# Notebook: a nanobody against a PRC-barrel domain-containing protein

The target is a PRC-barrel domain-containing protein from Actinomycetota.

Target sequence: MTAVELLNRRVVLDGIELGRVVDVILDETGERPVGFDVLCGDGSHRFLPYAIALIGGEQVEVGSPFALLERDQLDFYRRHGRALRS

Starting nanobody, numbered sequentially like the target: QVQLVETGGGLVQTGGSLRLSCKASGRTIGIIYMGWFRQAPGKERDFVAKINWRVGRTTYADSVKGRFTISRDNASNMVYLLMNNLKPEDTAVYYCAASETLFASGVRPEDYDYWGQGTQVTVSS

Co-folded model of the target and the binder:
Amino acid sequence: MTAVELLNRRVVLDGIELGRVVDVILDETGERPVGFDVLCGDGSHRFLPYAIALIGGEQVEVGSPFALLERDQLDFYRRHGRALRS
Amino acid sequence: QVQLVETGGGLVQTGGSLRLSCKASGRTIGIIYMGWFRQAPGKERDFVAKINWRVGRTTYADSVKGRFTISRDNASNMVYLLMNNLKPEDTAVYYCAASETLFASGVRPEDYDYWGQGTQVTVSS
Repeated sequence: MTAVELLNRRVVLDGIELGRVVDVILDETGERPVGFDVLCGDGSHRFLPYAIALIGGEQVEVGSPFALLERDQLDFYRRHGRALRS
Repeated sequence: QVQLVETGGGLVQTGGSLRLSCKASGRTIGIIYMGWFRQAPGKERDFVAKINWRVGRTTYADSVKGRFTISRDNASNMVYLLMNNLKPEDTAVYYCAASETLFASGVRPEDYDYWGQGTQVTVSS
């Protein structure tokens, strides 16, 4: 599995698209994913932690709408990690 | 999607130095590691060195540690292998490689998704 393969995947909850992966955030070593920048239907960007995402062949699944964290969490992980698109 | 081109191989005397270059082009945003491998006649492709693309952390095979240096220039998408104190056993075809695979160790050939054509290094006595 590559980080590029995860770009543009739908993020779904129970078959309902919540958003799309627009970036992959790697840890400070640049080697391991910590989560995703998700562009939601309302135009907001939210953070999906890697540890709670279910990564399938075609889409990323979540168990709850609370899996998508607010912008300040996304900004934190962008500052302390290495975004694929940075 | 990533193309890799090695240059800098050649014939060198024992104790000499050589610098290999690798230009990465195409869609490079997914690269996690760049690495160098080598293959001597009749042998498998062996790990030489890798560099983490984003933070520059390096790892070396024990046989080259202290003699070889891997480095990168992000602005030009170049990776280098500086080989000092060369020995006849360093004679091989050297391959540049790129890995986009998550959770791979980056020290095995199967961890790498893209390969150059190789450049010959021959170290004479």

Structures and binding changes alike came from a computational model scoring predicted interfaces; nothing here was measured.

## CDR1 beside the target's C-terminal tail

Variant I29→Y/A104→S → predicted affinity gain. In the starting design, binder I29 (CDR1) only grazed target V4, L7, L84 and R85. Y29 settled firmly against L84, perhaps because its larger aromatic ring covered more of that leucine. Position 104, in CDR3, had no steady target contact before or after, so its share is unknown. Elsewhere, binder R57 formed a salt bridge with target E31, while R54 lost its contacts with L26 and L84 and sat near the like-charged R82. This variant became the template.

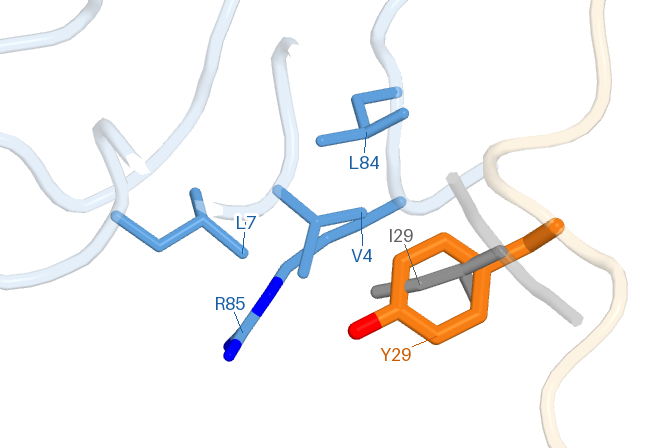
Close-up of I29→Y near target V4, L7, L84 and R85, with the old side chain gray, the new one orange and the target's residues blue. These views use one predicted model apiece and draw its polar contacts as dashes; a bond that most other predictions lack is treated as absent in the text.

## CDR2 over the T29–E31 loop

Following N52→I/V107→R, this binder was predicted to bind the target more strongly. N52 (CDR2) had hydrogen-bonded to the backbone of target T29 and to E31. I52 gave up both bonds and lay against G30 and E31 instead; a hydrophobic side chain may simply suit this contact better than a polar one. R54 also regained L26 and its hydrogen bond to the backbone of L84, although Y33 let go of E31. R107 (CDR3) touched nothing steadily, so its part is unresolved. Both replacements entered the template.

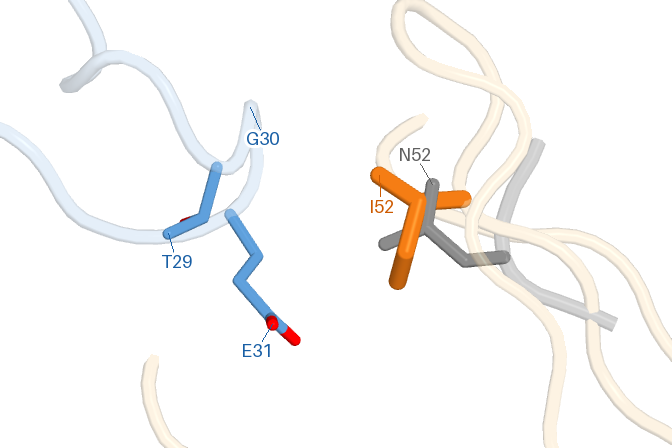
Close-up of N52→I beside target T29, G30 and E31.

The likely effect of K50→D/R57→A was that binding got much weaker, by the model's estimate. Both positions are in CDR2. In the template, K50 lightly touched target E31 and R57 lightly touched T29; D50 and A57 had no steady contact at all. I52 also lost G30, and V55 lost R82. Positive charge was removed at both positions, and D50 put a negative one near the acidic E31, so repulsion is a reasonable inference. The pair doesn't show which replacement cost more. The template stood.

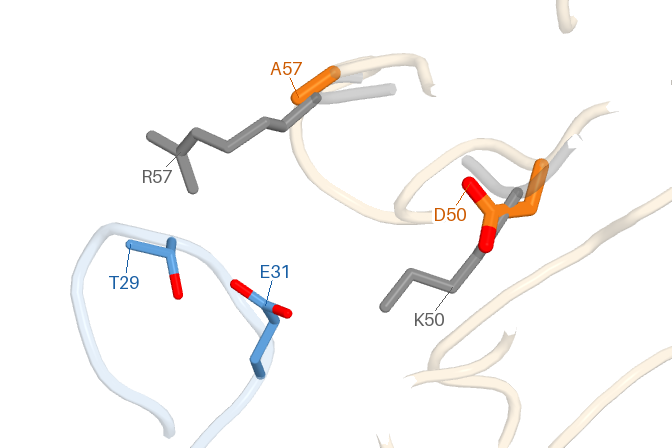
Close-up of K50→D and R57→A near target T29 and E31.

## CDR2 and the tip of CDR3

Curator note — with V55→A/F103→L in place, the binder plausibly bound the target far worse, according to the prediction. A55 (CDR2) kept T29 but lost R82. In CDR3, F103 had rested on target M1, P33 and Y50; L103 kept P33 and Y50 and exchanged M1 for R32. New backbone hydrogen bonds, from R54 to R82 and from E100 to A3, did not rescue the variant. Leucine's lack of an aromatic ring may matter beside P33 and Y50, but the two replacements were not separated. The template was unchanged.

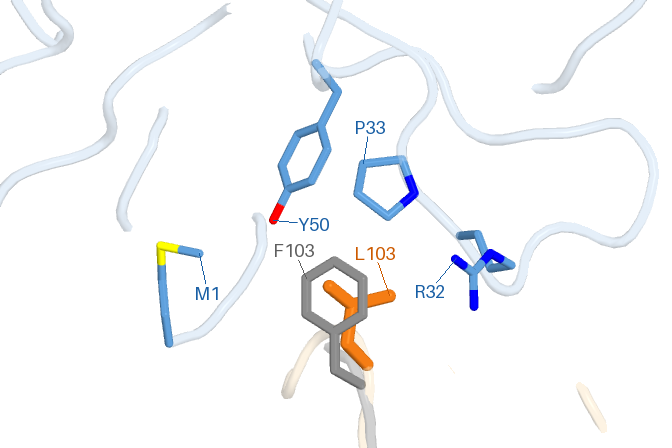
Close-up of F103→L near target M1, R32, P33 and Y50.

Variant I52→N/F103→V → predicted affinity loss, and a large one. The model could not place this complex reliably, so there are no new contacts to compare. What was at stake is clear: I52 against G30 and E31, and F103 against M1, P33 and Y50. N52 brought back the starting design's polar side chain, while V103 was smaller than phenylalanine and not aromatic. Either change could plausibly weaken a hydrophobic contact. Neither was kept.

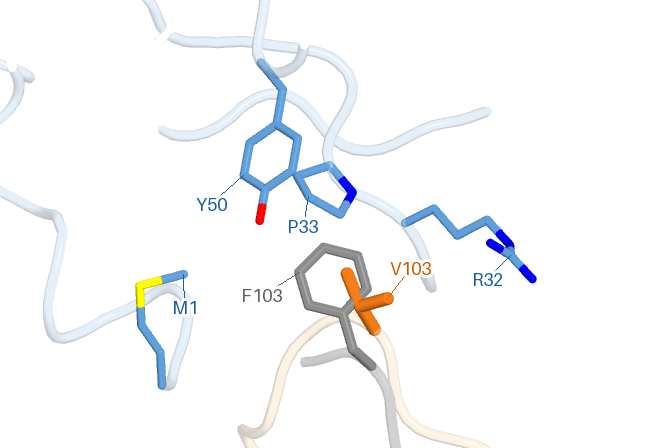
Close-up of F103→V near target M1, R32, P33 and Y50.

Following R54→I/L102→S, this binder was predicted to bind the target much more weakly. R54 (CDR2) had reached L26, R82 and L84, and its side chain hydrogen-bonded to the backbone of L84. L102 (CDR3) had covered T2, A3 and P33 while its backbone bonded to that of M1. No dependable arrangement emerged for the variant. Isoleucine cannot make a side-chain hydrogen bond, and serine offers little hydrophobic surface, so both losses may have counted. The template stayed in place.

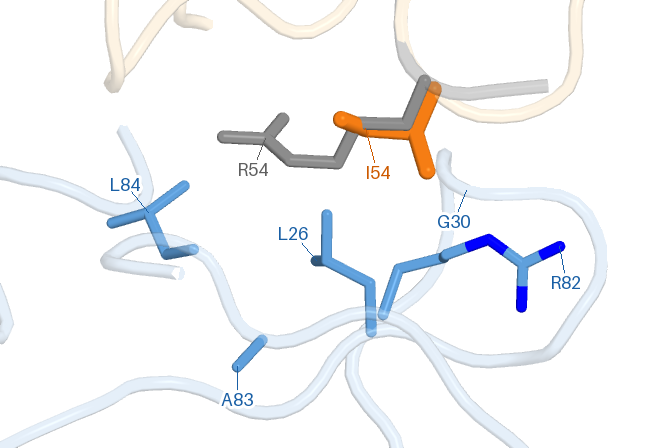
R54→I laid onto the earlier design's pose, near target L26, G30, R82, A83 and L84.

The likely effect of I52→V/R54→T was that binding got weaker, again as a prediction. V52 kept the isoleucine's contacts with G30 and E31. T54 merely grazed G30 and R82, losing L26, L84 and the hydrogen bond to L84's backbone. Y29 gained V4, and Y33 regained its hydrogen bond to E31, without making up the difference. Threonine is probably too short to replace arginine here; the contacts point to position 54, though they don't prove it. The variant was set aside.

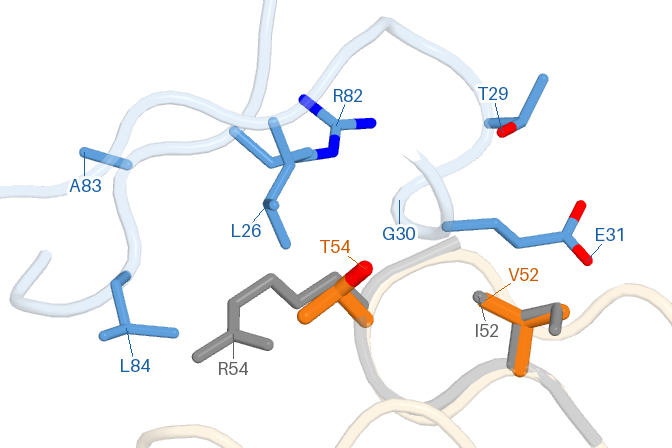
Close-up of I52→V and R54→T near target L26, T29, G30, E31, R82, A83 and L84.

## The middle of CDR1 and its neighbors

Curator note — with I32→N/I52→N in place, the binder plausibly bound the target far worse, in the model's view. I32 (CDR1) had lightly touched A3, L26, G30, E31 and L84, next to I52's firmer contact with G30 and E31. The variant gave no trustworthy pose. Two hydrophobic side chains became polar ones in the same neighborhood, which may have made burying them costly. Their separate effects remain unknown, and the template was retained.

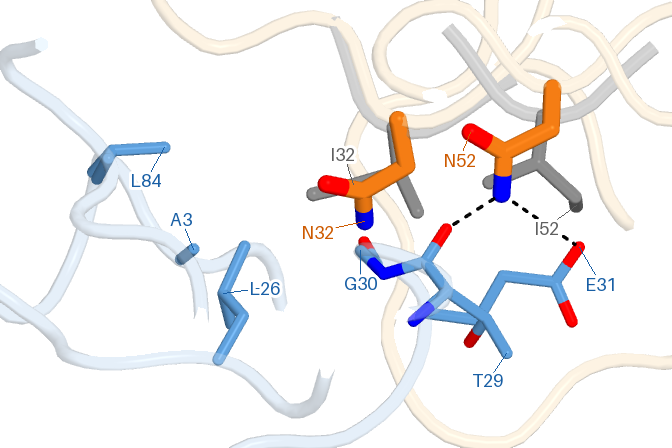
Close-up of I32→N and I52→N near target A3, L26, T29, G30, E31 and L84.

Variant I32→N/L102→G → predicted affinity loss, once more large. The template's I32 made its light contacts across A3, L26, G30, E31 and L84, while L102 held T2, A3 and P33. G102 has no side chain to cover those residues, and N32 is polar where isoleucine was hydrophobic. Lost hydrophobic contact is the likely reason, but the model reached no settled interface that could confirm it. The template carried on unaltered.

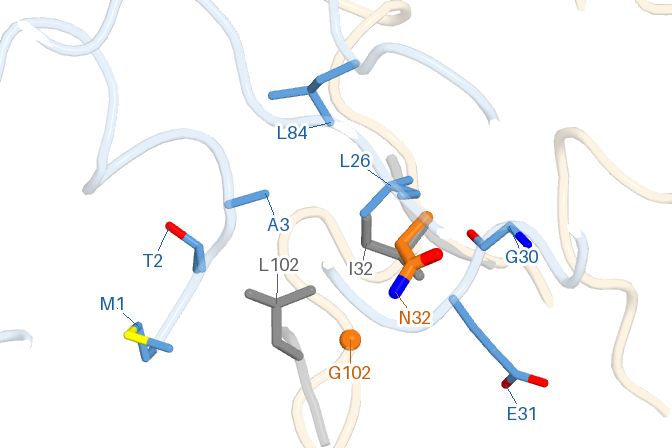
I32→N and L102→G laid onto the earlier design's pose, near target M1, T2, A3, L26, G30, E31 and L84.

Following G30→L/K50→E, this binder was predicted to bind the target much more weakly. G30 of the binder (CDR1) had sat lightly by target V4 and L84, and K50 by target E31. E50 faced that acidic residue with a like charge, which probably disfavored binding; L30 may also have been too bulky for its place. With no reliable pose, the two cannot be told apart. Neither replacement went forward.

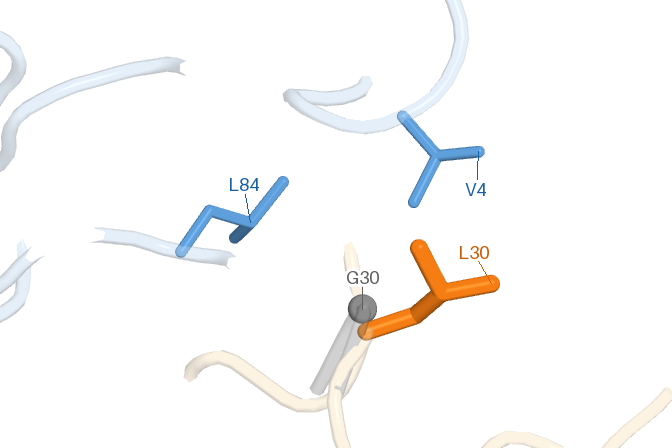
G30→L laid onto the earlier design's pose, near target V4 and L84.

## Position 54 and its partners

The likely effect of R54→D/F103→L was that binding got much weaker, as modelled. The template's R54 spanned L26, R82 and L84 and bonded to L84's backbone; F103 covered M1, P33 and Y50. Aspartate is much shorter than arginine and may not reach the same residues, while leucine lacks the aromatic ring. The model found no convincing pose, so the loss belongs to the pair. The template was left alone.

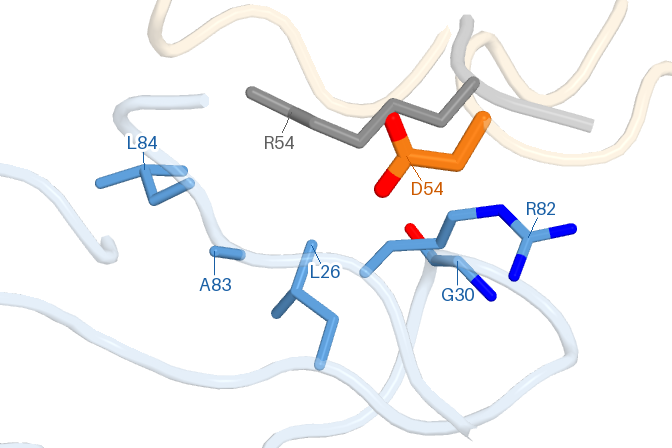
R54→D laid onto the earlier design's pose, near target L26, G30, R82, A83 and L84.

Curator note — with I52→L/R54→S in place, the binder plausibly bound the target far worse, on the computed evidence. L52 remained hydrophobic but had a different shape from isoleucine. S54 was polar yet short, so it probably could not stretch to L26 and L84 as arginine did. Once again the predicted complex was unreliable, leaving the contribution of each replacement open. The template kept I52 and R54.

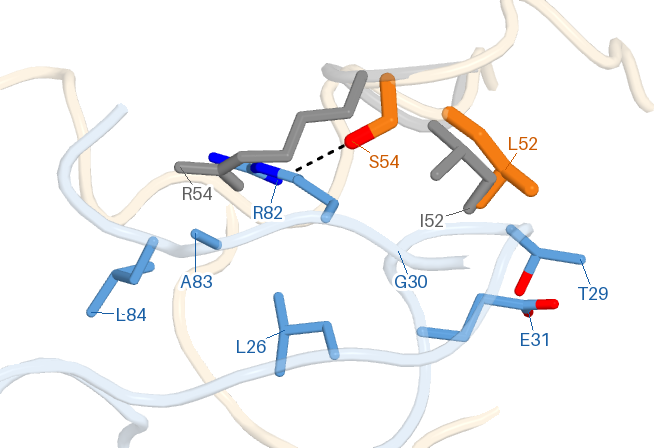
Close-up of I52→L and R54→S near target L26, T29, G30, E31, R82, A83 and L84.

## Backbone contacts and the edges of the site

Variant V55→G/T101→R → predicted affinity gain. V55 had rested on T29 and R82; G55 gave up that side-chain contact, and its backbone hydrogen-bonded to the backbone of T29. With no side chain, glycine may let the two chains come closer. R101 (CDR3) only skimmed M1 and T2, as T101 had. Backbone bonds also appeared from R54 to R82 and from E100 to A3, but the V55→A/F103→L variant had those too, so they cannot explain the gain alone. This variant became the template.

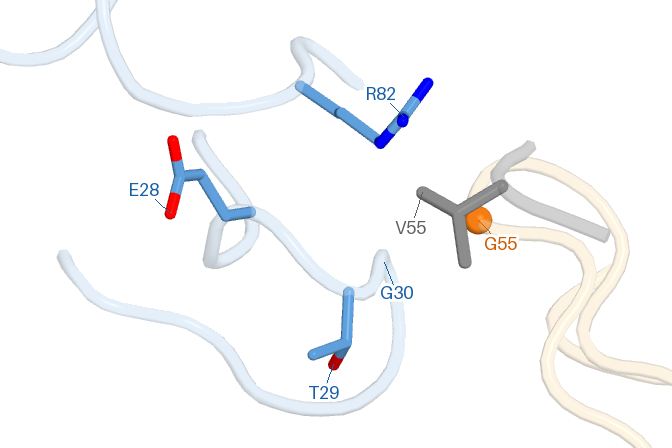
Close-up of V55→G near target E28, T29, G30 and R82.

Following R54→K/R57→Y, this binder was predicted to bind the target more weakly. K54 preserved all of arginine's contacts and added a hydrogen bond to the backbone of S86. Y57 rested on T29 but lost the salt bridge R57 had made with E31, as expected for an uncharged side chain. K50 picked up a salt bridge to E31, and Y29 lost L84. The contacts make position 57 the likelier source of the loss, without settling it. The template held.

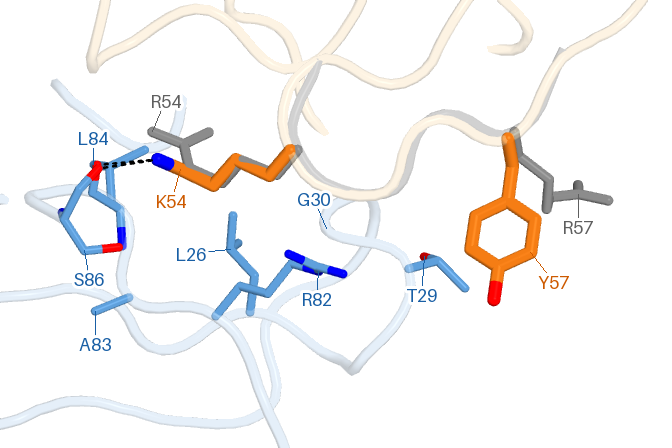
Close-up of R54→K and R57→Y near target L26, T29, G30, R82, A83, L84 and S86.

The likely effect of K50→R/D113→Q was that binding got neither stronger nor weaker, as far as the model could tell. R50 grazed E31, where K50 had no steady contact in this template. Position 113 (CDR3) stayed clear of the target throughout. Since lysine and arginine are both positively charged, a near-neutral result is unsurprising. With no predicted advantage, the variant was not adopted.

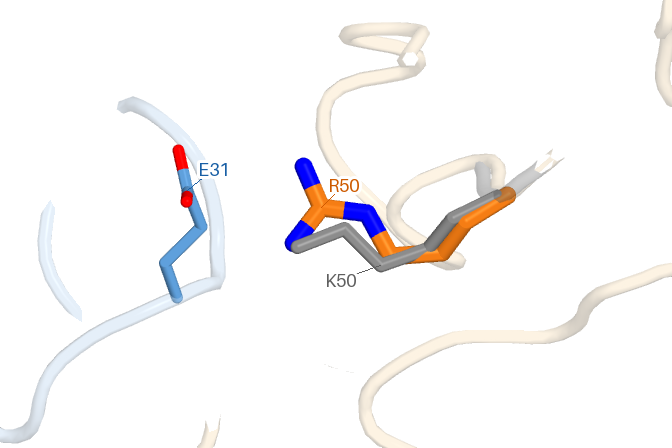
Close-up of K50→R near target E31.

Curator note — with I52→S/L102→V in place, the binder plausibly bound the target worse, by prediction. S52 hydrogen-bonded to E31 and to the backbone of T29, but lost G30. V102 kept its backbone bond to M1 and its contact with P33, yet lost T2 and A3. K50 gained a salt bridge to E31, while Y29 lost L84. Reduced hydrophobic contact may have outweighed the added polar bonds. The template was not replaced.

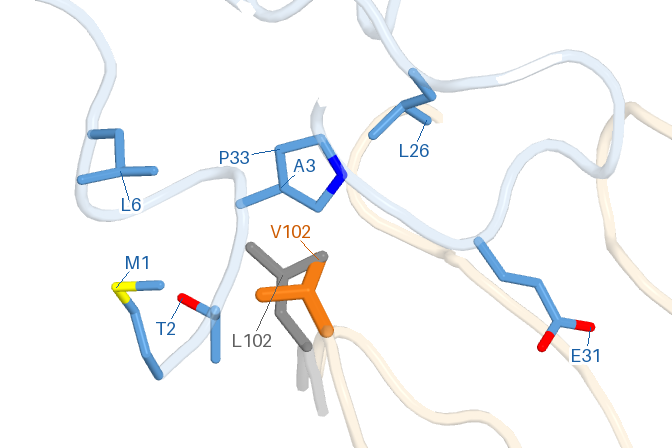
Close-up of L102→V near target M1, T2, A3, L6, L26, E31 and P33.

## The assembled interface

The best design overall was the V55→G/T101→R variant, which also carried I29→Y, A104→S, N52→I and V107→R. It was predicted to bind far more strongly than the starting nanobody, through a confidently modelled interface.

Final design: QVQLVETGGGLVQTGGSLRLSCKASGRTYGIIYMGWFRQAPGKERDFVAKIIWRGGRTTYADSVKGRFTISRDNASNMVYLLMNNLKPEDTAVYYCAASERLFSSGRRPEDYDYWGQGTQVTVSS

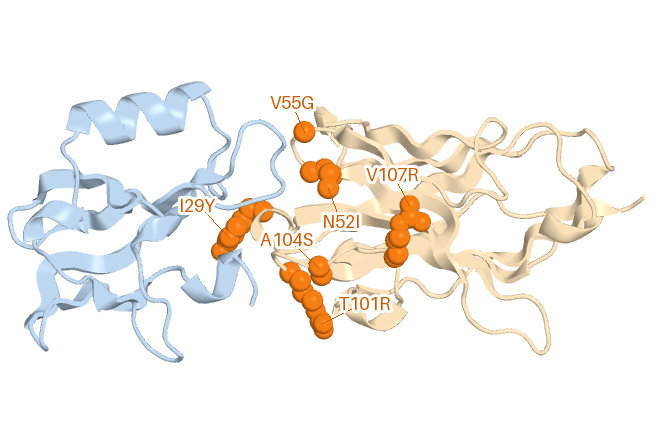
The whole final complex, with the target pale blue, the binder pale orange and the side chains that differ from the start shown as orange spheres.

## What this target wants from a binder

The predictions favor a hydrophobic CDR3 tip: L102 over T2, A3 and P33, and F103 over M1, P33 and Y50. Every smaller replacement there came with a loss, though always alongside a second change.

In CDR2, position 54 seems to need a long, positively charged side chain that reaches L26 and L84. Short or uncharged replacements fared badly, while lysine kept the contacts in a variant that still weakened. Isoleucine looks best at 52, against G30 and E31; polar bonds there did not make up for losing it. Glycine at 55 suits a close backbone approach to T29, though its gain was shared with T101→R.

Near E31, the predictions favor positive charge: arginine at 57, and lysine or arginine at 50. Acidic residues at 50 are best avoided. In CDR1, tyrosine at 29 suits L84, while asparagine at 32 and leucine at 30 appeared only in variants predicted to be much weaker.